Nanobody recognition of a PemK/MazF family toxin

The target is a bacterial PemK/MazF family toxin from a type II toxin-antitoxin system.

Target sequence: MTTEPGQVYLVDLGLAAKIRPMVVVSRKDANAPRALAVCAPMTTASRGSRYEIPVGRPGFLREQSFVNLQGLQSIQYHELKRMIGRLPDKEMQEVRRGLEWVFGLAGAKA

Starting nanobody sequence: QWQLVESGGGLVQAGGSLRLSCTASGFTGRIYEMGWYRQTAGNEREWVAAILDSGSIRYADSVKGRFTISRDNAKNTVYLQMNSLKPEDTAVYYCAALVDVDYDDYLLREYWGQGTPVTVSS

Computed backbone of the complex, before any changes:
Amino acid sequence: MTTEPGQVYLVDLGLAAKIRPMVVVSRKDANAPRALAVCAPMTTASRGSRYEIPVGRPGFLREQSFVNLQGLQSIQYHELKRMIGRLPDKEMQEVRRGLEWVFGLAGAKA
Amino acid sequence: QWQLVESGGGLVQAGGSLRLSCTASGFTGRIYEMGWYRQTAGNEREWVAAILDSGSIRYADSVKGRFTISRDNAKNTVYLQMNSLKPEDTAVYYCAALVDVDYDDYLLREYWGQGTPVTVSS
């Protein structure tokens, strides 16, 4: 299995059988050494911070949504239940800029 | 308390059609999605189709063009119209619902019906 950035999956984390949509933010790599993708959860709640990236209302989500970069985590491929959609390139550019800020990367100009 | 009840399964000849129904009752939470899965013996359940509360519809590639999901909100019922059936469609068909646990976080819980058997003879 090879994931691509911007893919949105329903993820089952096994905790009380709860499921949530998460977006893949890690690069595509057909030769990745582990069966893992780095993902951020989607939410309807914003605290008005730079951690919450607005993504509008994609058709595969119920309402106006945000990517919560503070919830970044590694997801095993078997926890990815079903792909439900993909974020457009414009929103993914903002997600990437947000990650640069989150990690304090010196090249982040925006 | 609340439940999902499937109906409409049975035996049909290849090339035939069946219509499955799933009626939800007793719901107290907001439904994010209703859909259909299927399972053959010794395998994991395979997703087939889904309809979101917004009305958006998705299908697995293996059934596109042959199966149609629809909803009657007045009856709280979701249908799966299965046309051009093949022996490979033989399975137990399960209705599933994703229901809010925590609205703010898109936290969902999955609920299942008991299943309705479909046999497609060659």
């Amino acid at each position: 299995m090879t994931t691509e950035p911007g893919q949105v999956y329903l993820v089952d984390l096994g905790l009380a059988a709860k499921i949530r949509p998460m977006v893949v933010v890690s690069r595509k790599d057909a030769n990745a050494p582990r069966a893992l993708a780095v993902c951020a959860p989607m939410t309807t709640a914003s605290r008005g911070s730079r951690y919450e990236i607005p993504v509008g209302r994609p058709g595969f989500l119920r309402e106006q949504s945000f990517v919560n970069l503070q919830g970044l985590q590694s997801i095993q491929y078997h926890e990815l239940k079903r792909m439900i959609g993909r974020l457009p390139d414009k929103e993914m550019q903002e997600v990437r800029r947000g990650l640069e800020w989150v990690f304090g990367l010196a090249g982040a100009k925006a | 308390q609340w439940q999902l009840v499937e109906s409409g399964g049975g035996l049909v000849q290849a090339g035939g059609s069946l219509r499955l129904s799933c009626t939800a009752s007793g719901f107290t939470g907001r439904i994010y999605e209703m859909g259909w899965y299927r399972q053959t013996a010794g395998n994991e359940r395979e997703w087939v189709a889904a309809i979101l509360d917004s009305g958006s519809i998705r299908y697995a590639d293996s059934v596109k063009g042959r199966f149609t999901i629809s909803r009657d909100n007045a009856k709280n019922t979701v249908y799966l119209q299965m046309n051009s059936l093949k022996p490979e469609d033989t399975a137990v068909y399960y209705c599933a619902a994703l229901v809010d646990v925590d609205y703010d976080d898109y936290l969902l819980r999955e609920y299942w019906g008991q299943g309705t058997p479909v046999t497609v003879s060659s």

Every structure and every verdict on binding here comes from computation, not measurement.

In the first trial, Asp53Leu + Tyr103Gly makes for a far worse predicted binder. In the starting nanobody, Asp53 of CDR2 and Tyr103 of CDR3 both rest against target Arg62, and the tyrosine also hydrogen-bonds to target Glu63. The mutant cannot be placed reliably, so the loss of these contacts is only a plausible cause. The starting design remains the parent sequence, the best so far, on which the next mutations are made.

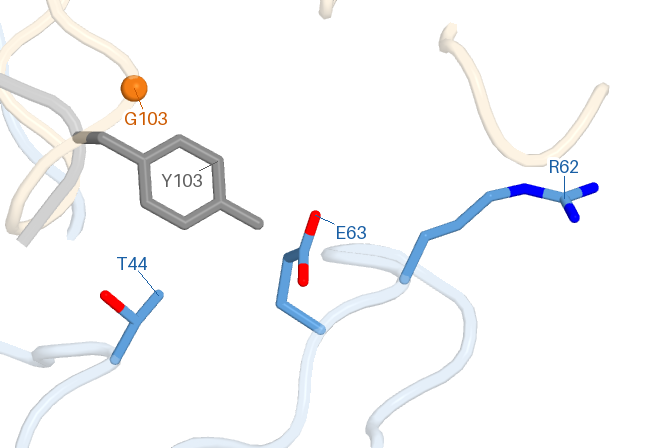
Tyr103Gly is shown with the old side chain in gray, the new residue in orange, and target Thr44, Arg62 and Glu63 in blue. Throughout, dashed lines are the polar contacts of just the one model drawn; only those that persist from model to model count as bonds in the text.

The predicted effect of Asp100Glu + Asp104Gln on binding is about neutral. Within CDR3, Glu100 preserves the salt bridge to target Arg62. Position 104 bonds to target Thr43 and Thr44 through its backbone, which glutamine also supplies, although a bond to target Ala45 gives way to packing. Neither mutation is kept.

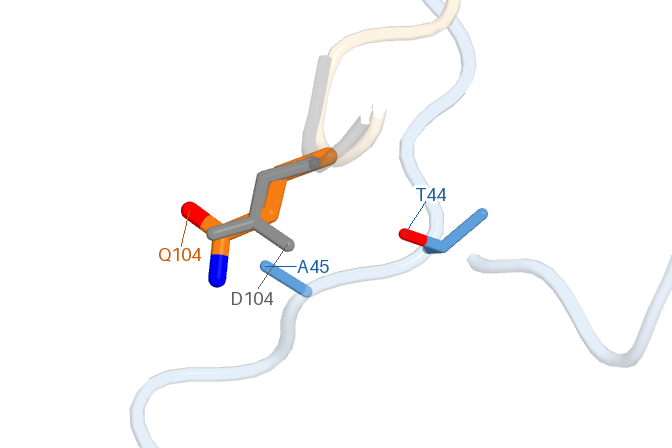
Asp104Gln is shown with target Thr44 and Ala45.

Tyr32Gly + Leu98Trp renders the modelled binder far less sticky and is discarded. In the parent sequence, Tyr32 of CDR1 bonds to the backbone of target Phe60 and lies against target Arg62, while Leu98 of CDR3 grazes target Leu10, Ile19 and Arg82. Removing one ring may cost contacts and adding another may crowd the interface, but no dependable structure emerges to distinguish these possibilities.

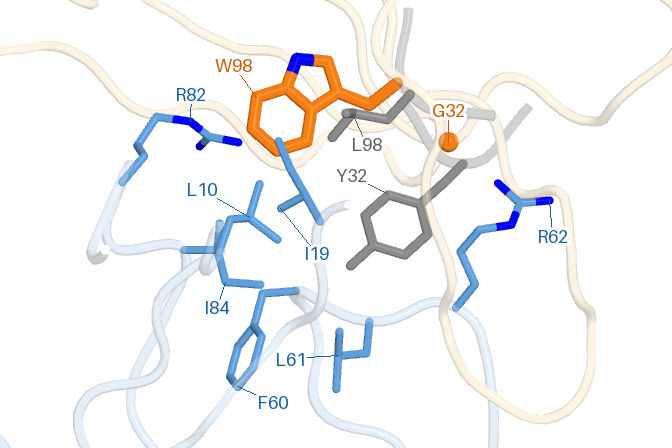
Tyr32Gly + Leu98Trp is shown with target Leu10, Ile19, Phe60, Arg62 and Arg82.

For binding to the target, Asp105Glu is predicted to be beneficial. The aspartate in CDR3 only brushes target Met42 and Thr43. Glutamate forms a salt bridge and a backbone hydrogen bond with target Arg20 and bonds to target Thr43, while binder Leu107 settles against the same arginine. The extra methylene probably brings the charge within reach, outweighing hydrogen bonds lost elsewhere. Glu105 enters the parent sequence.

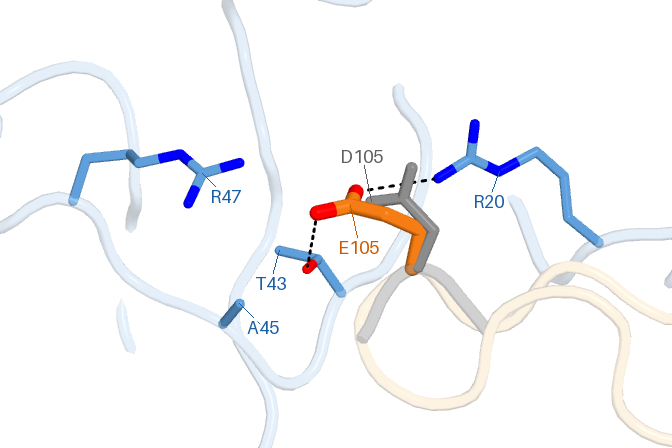
Asp105Glu is shown with target Arg20, Thr43, Ala45 and Arg47.

Leu108Arg makes for a far worse computed binder. This CDR3 position retains its backbone hydrogen bond with target Ile19 but stops packing against it. A charged side chain appears poorly suited to that nonpolar surface, and leucine stays.

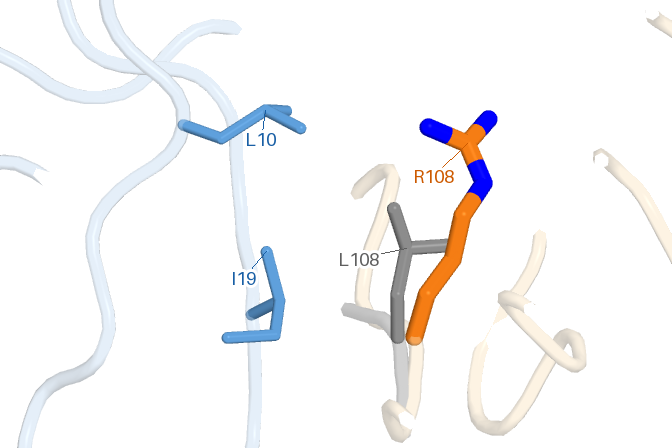
Leu108Arg is shown with target Leu10 and Ile19.

The expected effect of Tyr32Gln + Glu105Asn on binding is strongly detrimental. Binder Gln32 still touches target Arg62, but neutral Asn105, while keeping its hydrogen bonds, forfeits the salt bridge to target Arg20. A bridge between binder Asp53 and target Arg62 also disappears. Lost charge pairing is a likely cause, though neither mutation is tested alone, and both are dropped.

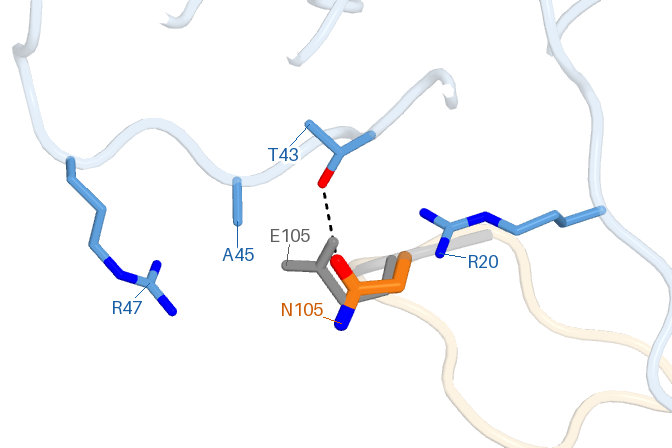
Glu105Asn is shown with target Arg20, Thr43, Ala45 and Arg47.

Tyr106Arg + Leu108Tyr leaves the modelled binder about as sticky as before. Like the tyrosine it replaces in CDR3, Arg106 lies against target Pro21, Met42, Thr43, Thr44 and Leu61, and it adds a salt bridge to target Glu63. Binder Tyr108 preserves leucine's contacts with target Ile19. Binder Asp100, however, loses its bridge to target Arg62, so gains and losses may cancel. The parent sequence stands.

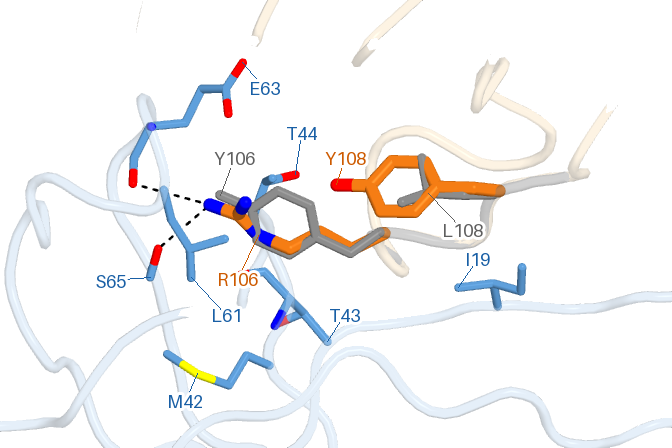
Tyr106Arg + Leu108Tyr is shown with target Ile19, Met42, Leu61, Glu63 and Ser65.

For predicted binding, Arg58Leu + Leu108Tyr is beneficial. Leu58 in CDR2 meets target Ile84 as arginine did, now without a charge beside that nonpolar residue. Binder Tyr108 covers target Leu10 as well as Ile19, and framework Tyr37 gains a hydrogen bond to target Lys81. A better hydrophobic fit may be responsible, but the credit belongs to the pair, and both are carried forward.

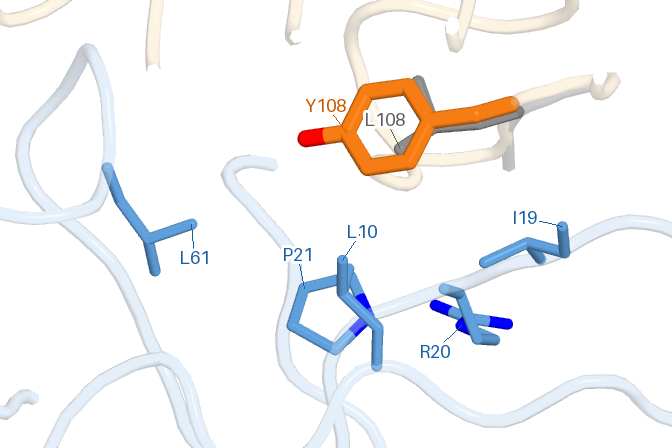
Leu108Tyr is shown with target Leu10, Ile19, Arg20, Pro21 and Leu61.

Tyr32Phe + Tyr106Arg makes for a better predicted binder. Without its hydroxyl, the binder's ring at 32 leaves target Phe60 and Arg62 for nonpolar Leu10 and Leu61. Binder Arg106 retains tyrosine's packing and its hydrogen bonds to target Glu63 and Ser65, and both it and binder Arg30 form salt bridges with that glutamate. Because Tyr106Arg brought no net gain in its earlier pairing, the benefit cannot be assigned to it alone. Both mutations join the parent sequence.

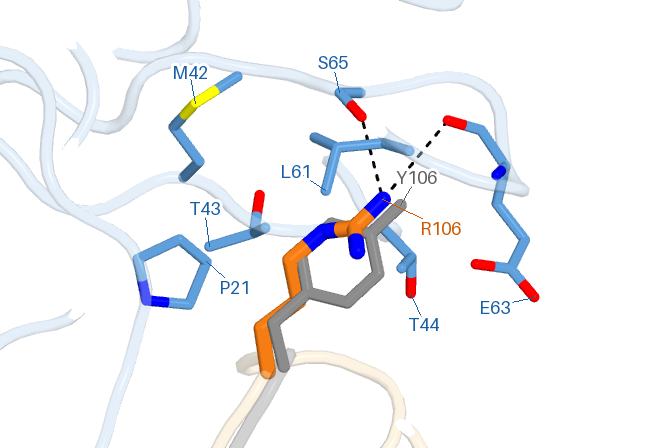
Tyr106Arg is shown with target Pro21, Met42, Leu61, Glu63 and Ser65.

The computed effect of Arg106Asp on binding is detrimental. Of arginine's broad contacts, only packing against target Thr43 survives. Aspartate seems too short to fill the site, and its charge cannot pair with target Glu63. Arginine is retained.

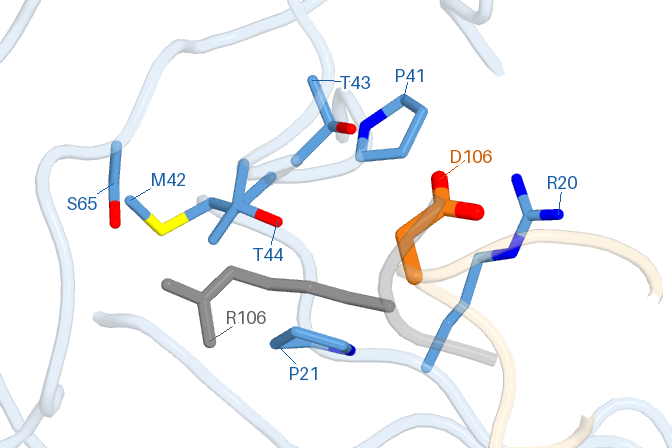
Arg106Asp is shown with target Pro21, Met42, Thr43, Thr44 and Ser65.

Asp104Tyr renders the modelled binder neither appreciably more nor less sticky and is not adopted. A backbone bond to target Ala45 is lost, but packing there and backbone bonding to target Thr44 persist. As with glutamine earlier, the main chain appears to do most of the work.

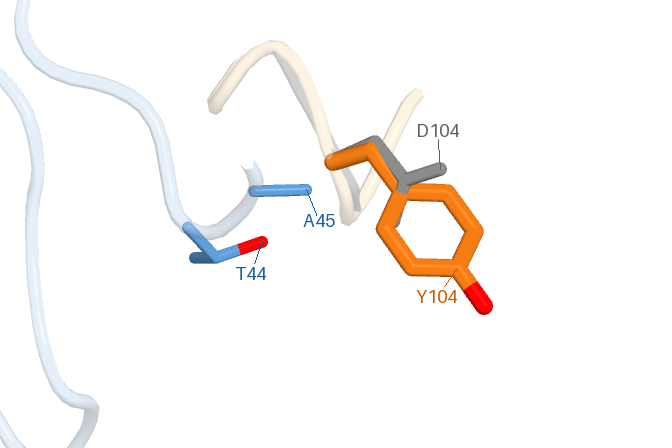
Asp104Tyr is shown with target Thr44 and Ala45.

For binding to the target, Leu107Ser is predicted to be roughly neutral. Leucine leans on target Arg20, whereas serine only skims target Lys18, Ile19 and Arg20. That packing seems to contribute little, and the parent sequence is unchanged.

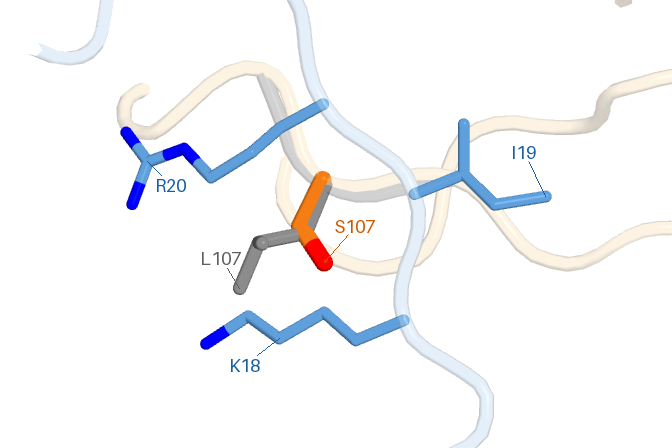
Leu107Ser is shown with target Lys18, Ile19 and Arg20.

Tyr108Phe makes for an essentially unchanged binder in the prediction. Either ring covers target Leu10, Ile19, Arg20 and Pro21 with the backbone bond intact, suggesting that the hydroxyl is dispensable. Tyrosine stays.

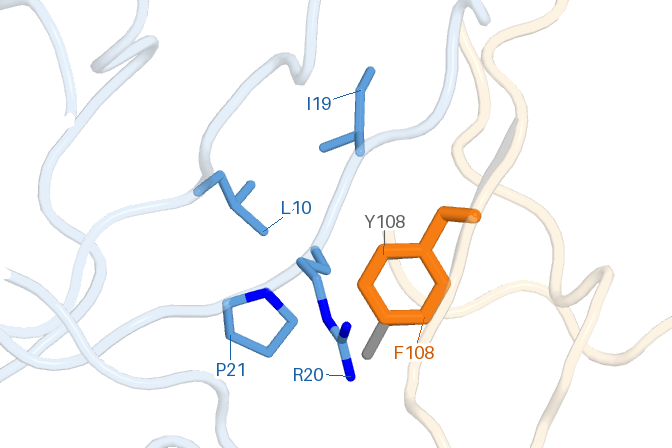
Tyr108Phe is shown with target Leu10, Ile19, Arg20 and Pro21.

The expected effect of Arg30Gln on binding is about neutral. The CDR1 arginine pairs with target Glu63 but sits near the positive charge of target Arg62, while glutamine hardly reaches the target. Removing an attraction together with a repulsion may balance out. The mutation is set aside.

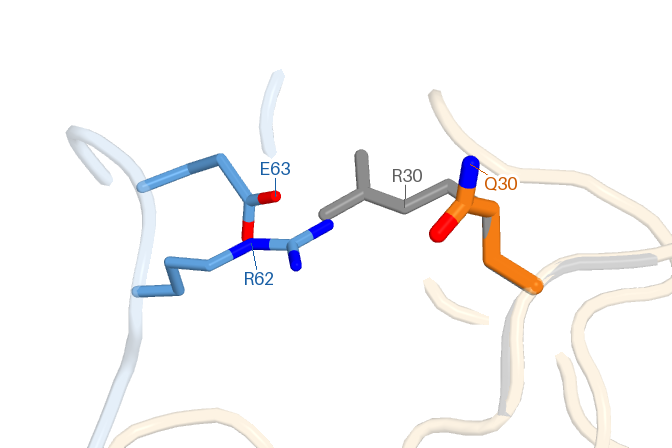
Arg30Gln is shown with target Arg62 and Glu63.

Ser54Val + Arg106Tyr leaves the binder's predicted stickiness much the same. Val54 in CDR2 gives up serine's hydrogen bond to the backbone of target Phe60 but extends its packing to target Arg62. Binder Tyr106 fills arginine's site without the bridge to target Glu63, while binder Asp53 regains its bridge to target Arg62. These exchanges may offset one another, and neither mutation is kept.

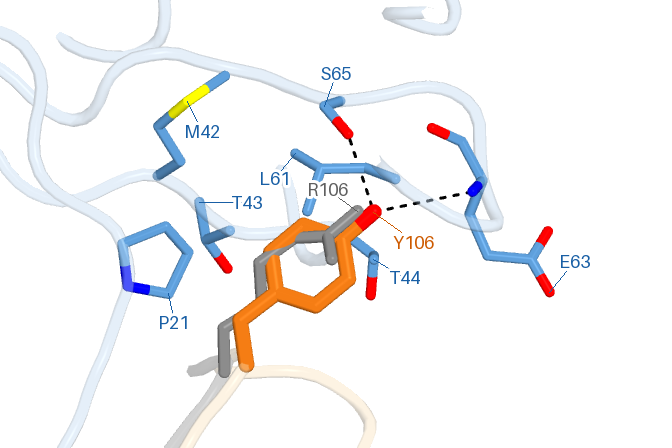
Arg106Tyr is shown with target Pro21, Met42, Leu61, Glu63 and Ser65.

For computed binding, Leu58Glu + Arg106Asn is detrimental. Binder Glu58 trades contact with target Ile84 for a salt bridge to target Arg82, and binder Asn106 falls short of target Leu61, Glu63 and Ser65. The result echoes that of aspartate at 106, though either mutation could contribute. Both are rejected.

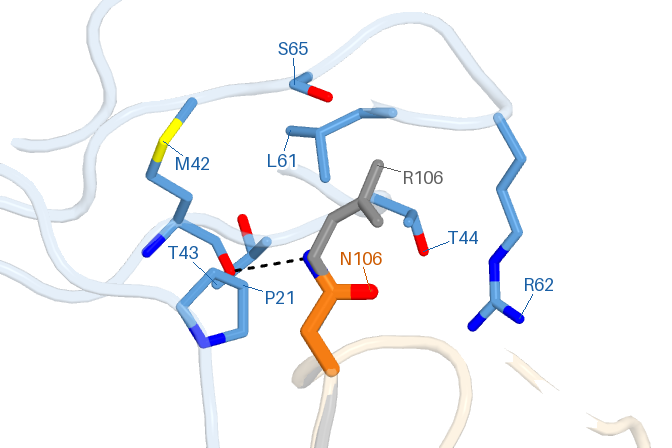
Arg106Asn is shown with target Pro21, Met42, Thr43, Leu61 and Ser65.

The best design overall carries Tyr32Phe + Arg58Leu + Asp105Glu + Tyr106Arg + Leu108Tyr. Its interface is modelled with confidence, and its predicted binding is far better than that of the starting nanobody.

Final sequence: QWQLVESGGGLVQAGGSLRLSCTASGFTGRIFEMGWYRQTAGNEREWVAAILDSGSILYADSVKGRFTISRDNAKNTVYLQMNSLKPEDTAVYYCAALVDVDYDERLYREYWGQGTPVTVSS

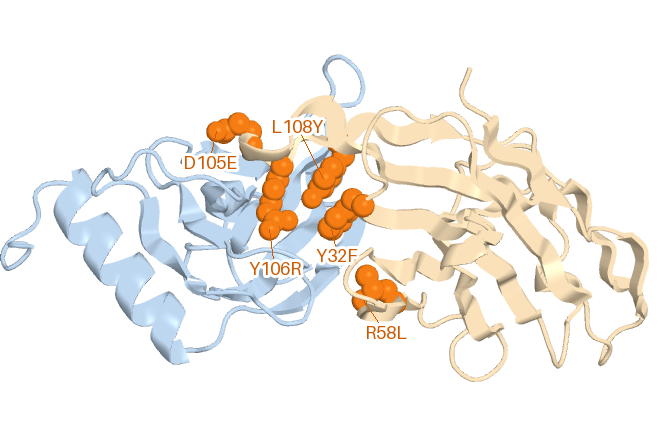
The whole final complex is shown with the target in pale blue, the binder in pale orange, and side chains that differ from the start as orange spheres.

Against this target, the predictions favor an interface centered on CDR3. Binder position 105 does best with glutamate, apparently for its reach to target Arg20. Position 106 suits a large side chain, arginine or tyrosine, that lies along target Pro21, Met42 and Leu61 and bonds to target Glu63 and Ser65. Position 108 suits leucine or an aromatic ring over target Ile19. Nonpolar residues at binder positions 32 and 58, facing target Leu10, Leu61 and Ile84, are also favored, though only on the evidence of paired mutations, while positions 30, 104 and 107 tolerate the changes tried. The predictions disfavor arginine at 108 and short polar residues at 106. Less certainly, because those mutations came in pairs, they also argue against removing the charge at 105 or the rings at 32 and 103.